# Mutating a nanobody against a Streptomyces DUF2267 protein

The target was a DUF2267 domain-containing protein from Streptomyces.

Target sequence: MTVTTVTTTQDRATATTPGAGVDADGWPALIDAVRDAGQYPTRAEAERITRIVLSALGGHVTGEERVDLARALPAEAARVIASQIPATRPLTAAEFVDSVAARIEGATPATARWDVSSVLSVLPPRVGKDLVNRILAELPPGYALLFGLPELTRAA

Starting nanobody, numbered sequentially along the chain: EVQLAESGGGLVEPGGSLRLSCAASGRIRYIQMFGWGRQAPGKQRELVATILGEDNTDYVDSVKGRFTISRDNAKNTVYLQMNSLKPEDTAVYYCNARFVDLSGVVKGSWGQGTQVTVSS

A model of the two together, with the target as the first chain:
Amino acid sequence: MTVTTVTTTQDRATATTPGAGVDADGWPALIDAVRDAGQYPTRAEAERITRIVLSALGGHVTGEERVDLARALPAEAARVIASQIPATRPLTAAEFVDSVAARIEGATPATARWDVSSVLSVLPPRVGKDLVNRILAELPPGYALLFGLPELTRAA
Amino acid sequence: EVQLAESGGGLVEPGGSLRLSCAASGRIRYIQMFGWGRQAPGKQRELVATILGEDNTDYVDSVKGRFTISRDNAKNTVYLQMNSLKPEDTAVYYCNARFVDLSGVVKGSWGQGTQVTVSS
Repeated sequence: MTVTTVTTTQDRATATTPGAGVDADGWPALIDAVRDAGQYPTRAEAERITRIVLSALGGHVTGEERVDLARALPAEAARVIASQIPATRPLTAAEFVDSVAARIEGATPATARWDVSSVLSVLPPRVGKDLVNRILAELPPGYALLFGLPELTRAA
Repeated sequence: EVQLAESGGGLVEPGGSLRLSCAASGRIRYIQMFGWGRQAPGKQRELVATILGEDNTDYVDSVKGRFTISRDNAKNTVYLQMNSLKPEDTAVYYCNARFVDLSGVVKGSWGQGTQVTVSS
């Protein structure tokens, strides 16, 4: 059986077949949401920006929230996040934006903040606002706005 | 639908000032971010200033110290104060916003643009 088939080779047989879209409501949909939020001209650009920002986010989410985030996101997004080792010192929101800018050719401070928020702001409706709030509780002030949420002045 | 309406463009001599305004209206729950882009003849549009929340501003180096972005959340309006204008600042200036609509969907939009011309 194991040699014969089976289960794991099923999608391999479709590698040459059109419509191998196991990501119909997953990774492609996330990229489309980012494209709309960021007004990117192509899906390829939106995907590149998404990977860079999710990679940076992966350095800042730990513990139970990291597991919950990976479960709520498409497998490819979860893989990008999981490939990162969390930083020993969390960056401020401004430093986080700067770290993303350093990974984008031709970035300016304005475009980097736009890119970061284009990706992060589509996460709350997709993974749940409660999970994002738990993530924010472990981060320095200023990240809420990057996630498209109002900055909180007091804890709820 | 969301509408962005720019005003305040015009012709000004080098060294002069202009103040651009852009009002957002429509089915908006929350505007996360405003920006100003510009497109000079023969060039691609570039974001020159952004404001996230009330005071997280960013500028490109070519306008830093001369341009100031601000917003008035009560009016859903963004401003660009442009001082010490140079001929190189001649462009169509576009308002930009990222917002959450009434259905909770995050979207971006650009305005129609207003012409700024700096010449003697």

All structures and binding effects were predicted by computation, and none was measured experimentally.

## 1. Q32->L and N56->I

The first candidate combined Q32->L in CDR1 with N56->I in CDR2. Q32 had hydrogen-bonded to the backbone of target L145 and rested against target G148, while N56 had only grazed target R113 and L145. The modelled interface improved, and this candidate became the running best.

L32 kept the G148 contact without the hydrogen bond, I56 packed against R113, and binder T50 gained contact with target W114. Added nonpolar packing may have outweighed the lost bond, although neither mutation was tested alone.

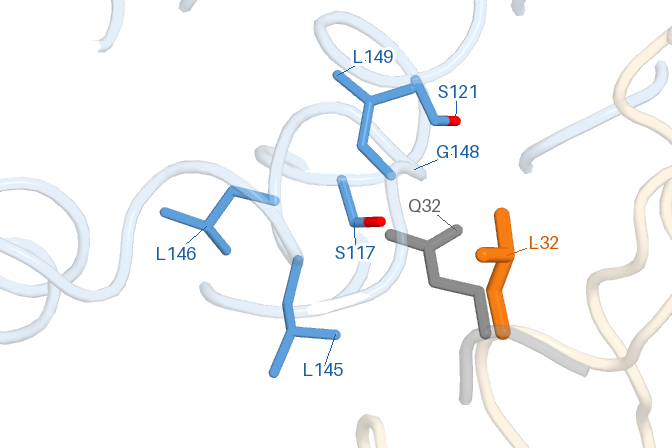
Q32->L near target L145 and G148, with the old side chain in gray, the new one in orange and target residues in blue. Here and below, any dashes link polar atoms that lie close in one sampled model; some don't hold up in repeat predictions, and the text doesn't count them.

## 2. V100->A

V100->A shortened a CDR3 side chain that had lightly touched target G148. Predicted binding was essentially unchanged, and the mutation was not retained. A100 made no steady target contact, and binder R29 came near the similarly charged target K129. The valine probably contributed little.

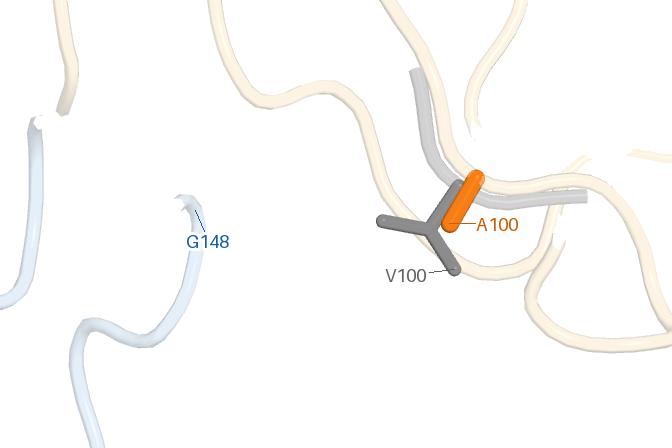
V100->A beside target G148.

## 3. Y59->F and R98->V

This candidate paired Y59->F in CDR2 with R98->V in CDR3. Y59 had brushed target P109. R98 had packed against target A37, W114 and S118 and hydrogen-bonded to S117, S118 and the A37 backbone. The calculation strongly disfavored the pair, and both mutations were dropped.

F59 remained marginal, near target P109 and A110. V98 touched only W114, and binder M33 lost its contact with target R113. Valine was probably too short to span this site, though a cost from Y59->F could not be excluded.

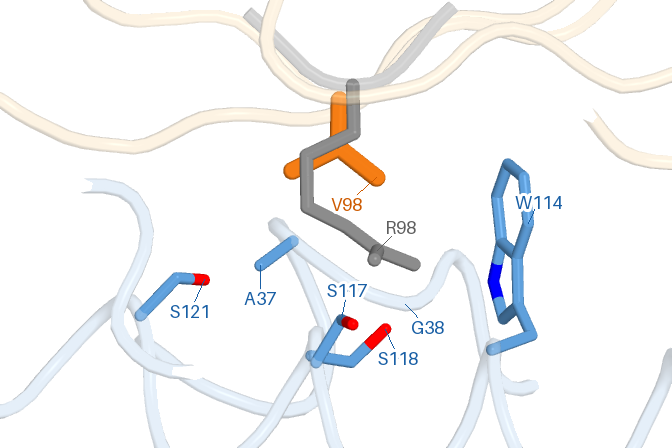
R98->V among target A37, W114, S117 and S118.

## 4. G53->A

G53->A added a methyl group in CDR2, where glycine had made faint contact with target L145. The candidate was much less likely to bind, by the model, and was set aside. It could not be placed reliably on the target, so contacts offered no explanation. The loop may need glycine's small size or backbone freedom.

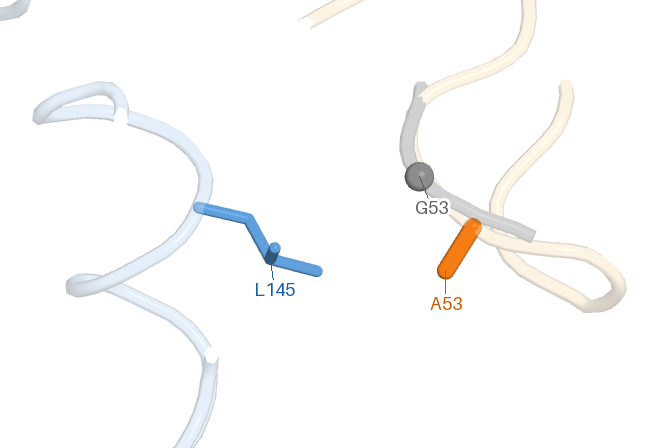
G53->A beside target L145.

## 5. V106->N

In CDR3, V106->N replaced a valine that had rested against target S121. The mutation was predicted to weaken binding greatly and was discarded. No dependable binding geometry emerged. A polar amide may be a poor substitute for a compact nonpolar group here, since burying it costs favorable interactions with water.

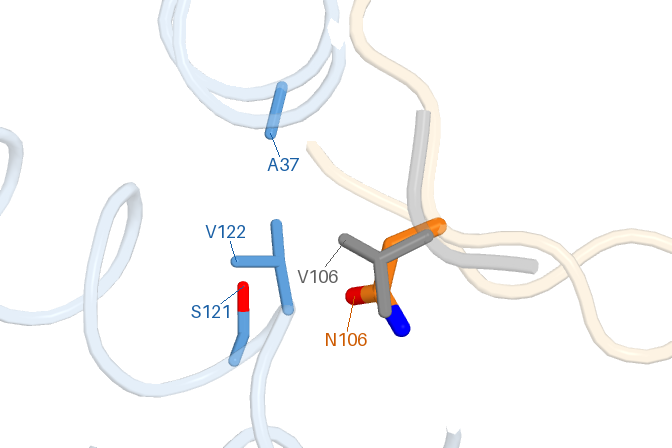
V106->N near target A37, S121 and V122.

## 6. G108->P

G108->P changed a CDR3 glycine whose backbone had hydrogen-bonded to target Q39 and to the backbone of target D36. The modelled interface deteriorated sharply, so glycine stayed.

P108 touched both residues but formed neither bond. Binder W110 gained a hydrogen bond to Q39, but binder L47, T50 and R98 lost packing against target T111, W114 and A37, respectively, and binder R29 approached target K129. Proline lacks a backbone NH and restricts the chain, which probably disrupted the backbone pairing and shifted the binder.

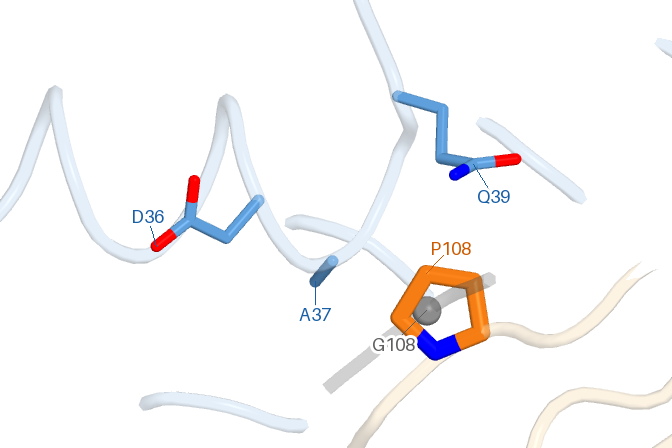
G108->P alongside target D36, A37 and Q39.

## 7. Y30->R

Y30->R replaced a CDR1 tyrosine that had hydrogen-bonded to the backbone of target G148 and lain against target P150. The mutation was predicted to strengthen binding and joined the running best. R30 preserved the hydrogen bond but gave up the P150 contact. The ring therefore appeared dispensable, although the contacts did not explain the gain.

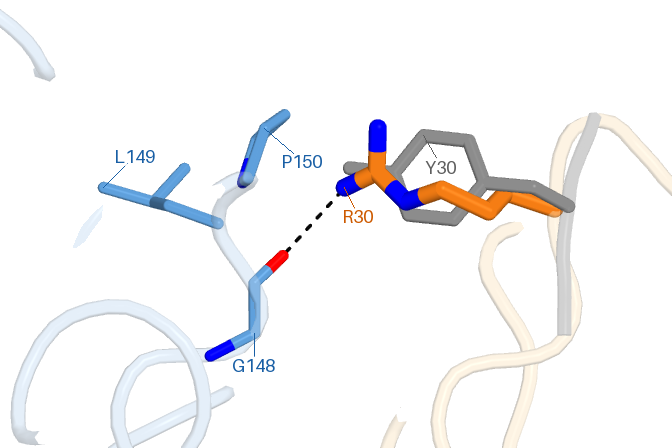
Y30->R near target G148, L149 and P150.

## 8. S109->N

S109->N enlarged a CDR3 residue that had just reached target Q39. The calculation showed no clear preference, and the running best kept serine. N109 touched Q39 just as lightly, suggesting a peripheral position.

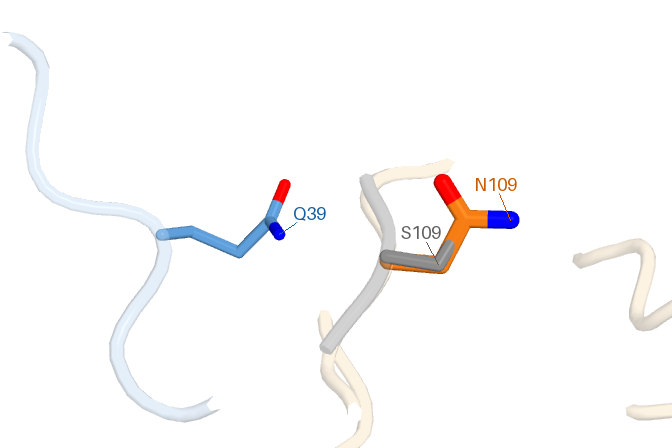
S109->N beside target Q39.

## 9. I31->V and R98->M

I31->V in CDR1 was introduced together with R98->M. I31 had made no steady target contact, whereas R98 had packed against target A37, S117 and S118 and hydrogen-bonded to each. The calculation favored this candidate, which became the running best.

V31 likewise lacked steady contact. M98 lay against target W114, S117 and S118 without arginine's hydrogen bonds. A long, flexible side chain may fill this site as valine could not, and methionine would do so without burying a charge. The separate effects of the two mutations remained unresolved.

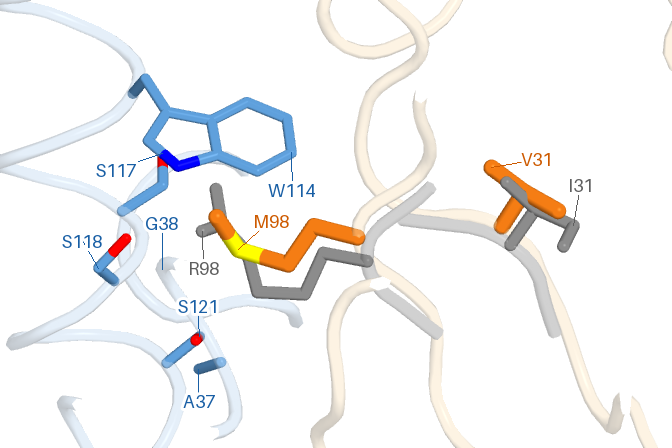
R98->M and I31->V, shown with target A37, W114, S117 and S118.

## 10. M98->F

M98->F put an aromatic ring where methionine had contacted target W114, S117 and S118. By the model, binding became far less likely, and methionine was kept. F98 touched the same residues and also target A37, so lost contacts did not account for the result. Taken with the other variants here, this suggested that the site needs flexibility as well as reach.

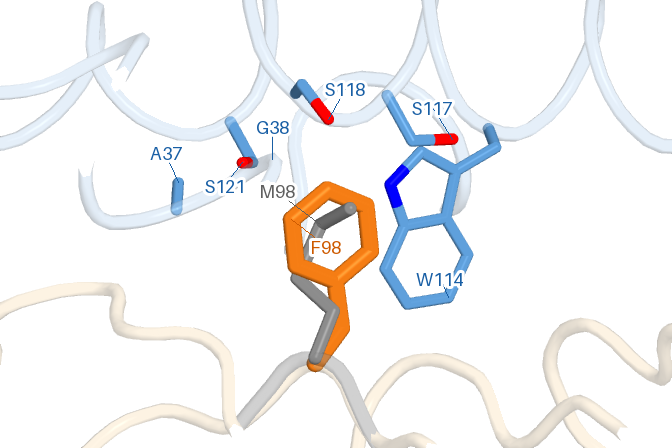
M98->F among target A37, W114, S117 and S118.

## 11. D58->I

D58->I replaced a CDR2 aspartate that had formed a salt bridge with target R113 and packed against target P109 and A110. Predicted binding weakened markedly, and the mutation was rejected. The model found no reliable arrangement for the complex. Loss of the charge partner for R113 was a plausible cause.

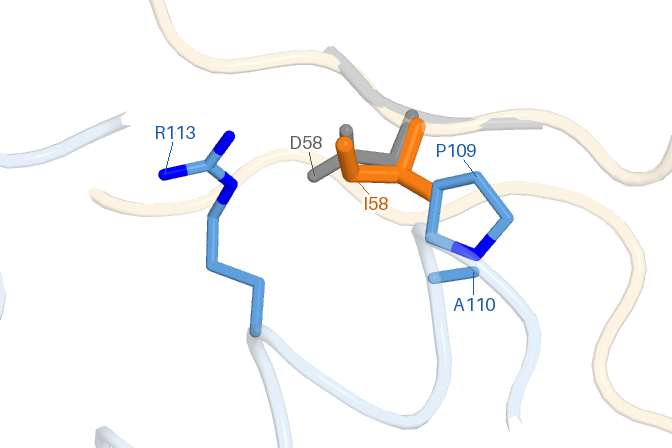
D58->I, overlaid on the earlier design's pose, near target P109, A110 and R113.

## 12. L52->R

Also in CDR2, L52->R altered a leucine that had sat against target R113 and L145. This candidate was heavily disfavored by the calculation and went no further. Its placement on the target was uncertain. A longer, positively charged side chain might both repel R113 and spoil the nonpolar contact with L145.

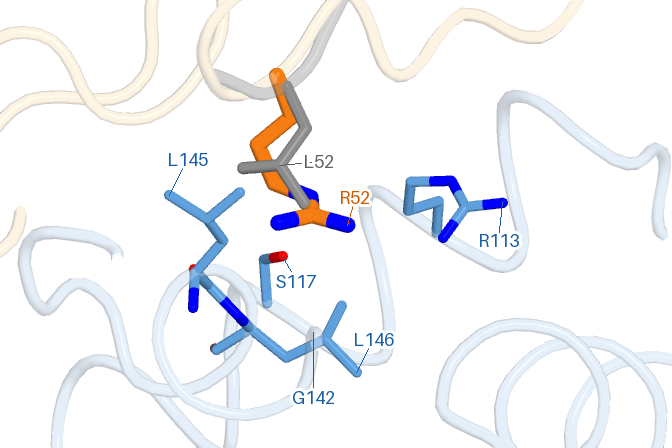
L52->R, superimposed on the earlier design's pose, near target R113, L145 and L146.

## 13. V106->Q

V106->Q exchanged the valine that now contacted both A37 and S121 of the target. The modelled interface deteriorated severely, leaving the running best unchanged. No contacts could be assigned with confidence. As with asparagine, the result suggested that a polar amide fits this site poorly, and extra length did not help.

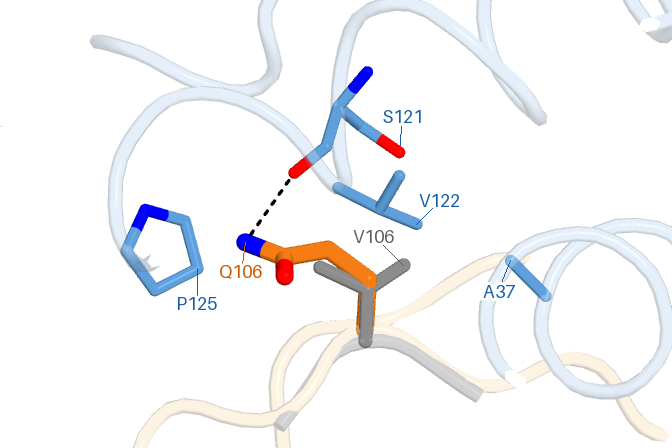
V106->Q near target A37, S121, V122 and P125.

## 14. S109->T

S109->T added a methyl group to the serine that skimmed target Q39. The candidate was about as likely to bind as the running best, by the model, and was not adopted. T109 made the same slight contact, again suggesting little role for this side chain.

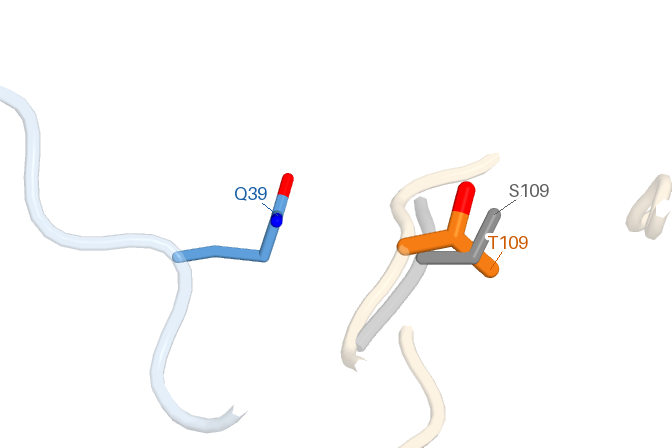
S109->T beside target Q39.

## 15. V106->I and G108->S

This candidate combined V106->I and G108->S. V106 had packed against target A37 and S121, and the G108 backbone had hydrogen-bonded to target D36 and Q39. Together the mutations were predicted to weaken binding greatly, and neither was kept. The bound geometry was unresolved. Added bulk may have crowded this stretch of CDR3, but either mutation could have been responsible.

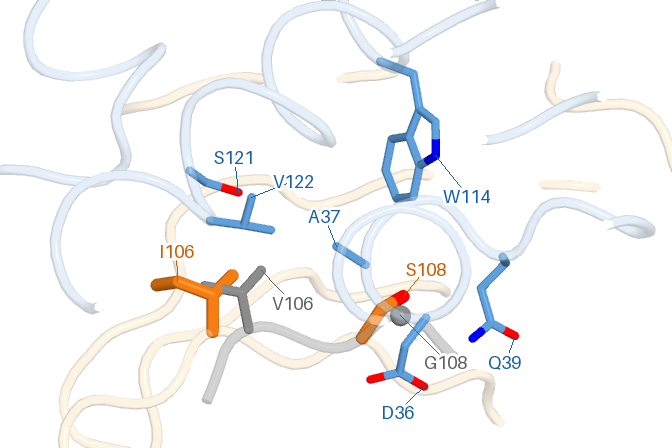
V106->I and G108->S near target D36, A37, Q39 and S121.

## The final design and the target's preferences

The overall best was candidate 9, carrying Y30->R, I31->V, Q32->L, N56->I and R98->M. The calculation strongly favored it over the starting nanobody, and its interface was predicted with confidence.

Final sequence: EVQLAESGGGLVEPGGSLRLSCAASGRIRRVLMFGWGRQAPGKQRELVATILGEDITDYVDSVKGRFTISRDNAKNTVYLQMNSLKPEDTAVYYCNAMFVDLSGVVKGSWGQGTQVTVSS

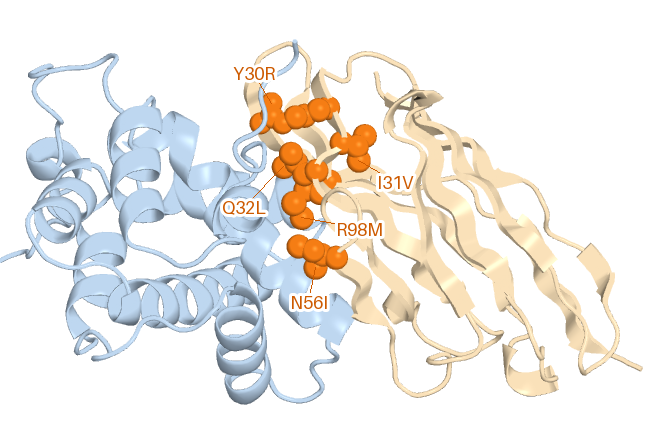
The final complex, with the target in pale blue, the binder in pale orange and side chains that differ from the start as orange spheres.

The predictions favored largely nonpolar coverage of target R113 and W114, supplied by binder M33, L47, L52, I56 and M98, with N96 also against W114 and an acidic D58 paired with R113. At binder position 98, they preferred a long, flexible side chain reaching target S117 and S118. They also favored compact, nonpolar V106 against target A37 and S121, and G108 for backbone hydrogen bonds to target D36 and Q39. In CDR1, R30 supplied a hydrogen bond and L32 nonpolar contact to target G148.

The substitutions tried at binder positions 100 and 109 made little predicted difference. The calculations argued against arginine at 52, alanine at 53, isoleucine in place of the acid at 58, phenylalanine at 98, amides at 106 and proline at 108. Valine at 98, isoleucine at 106 and serine at 108 also warranted caution, although each was disfavored only alongside another mutation.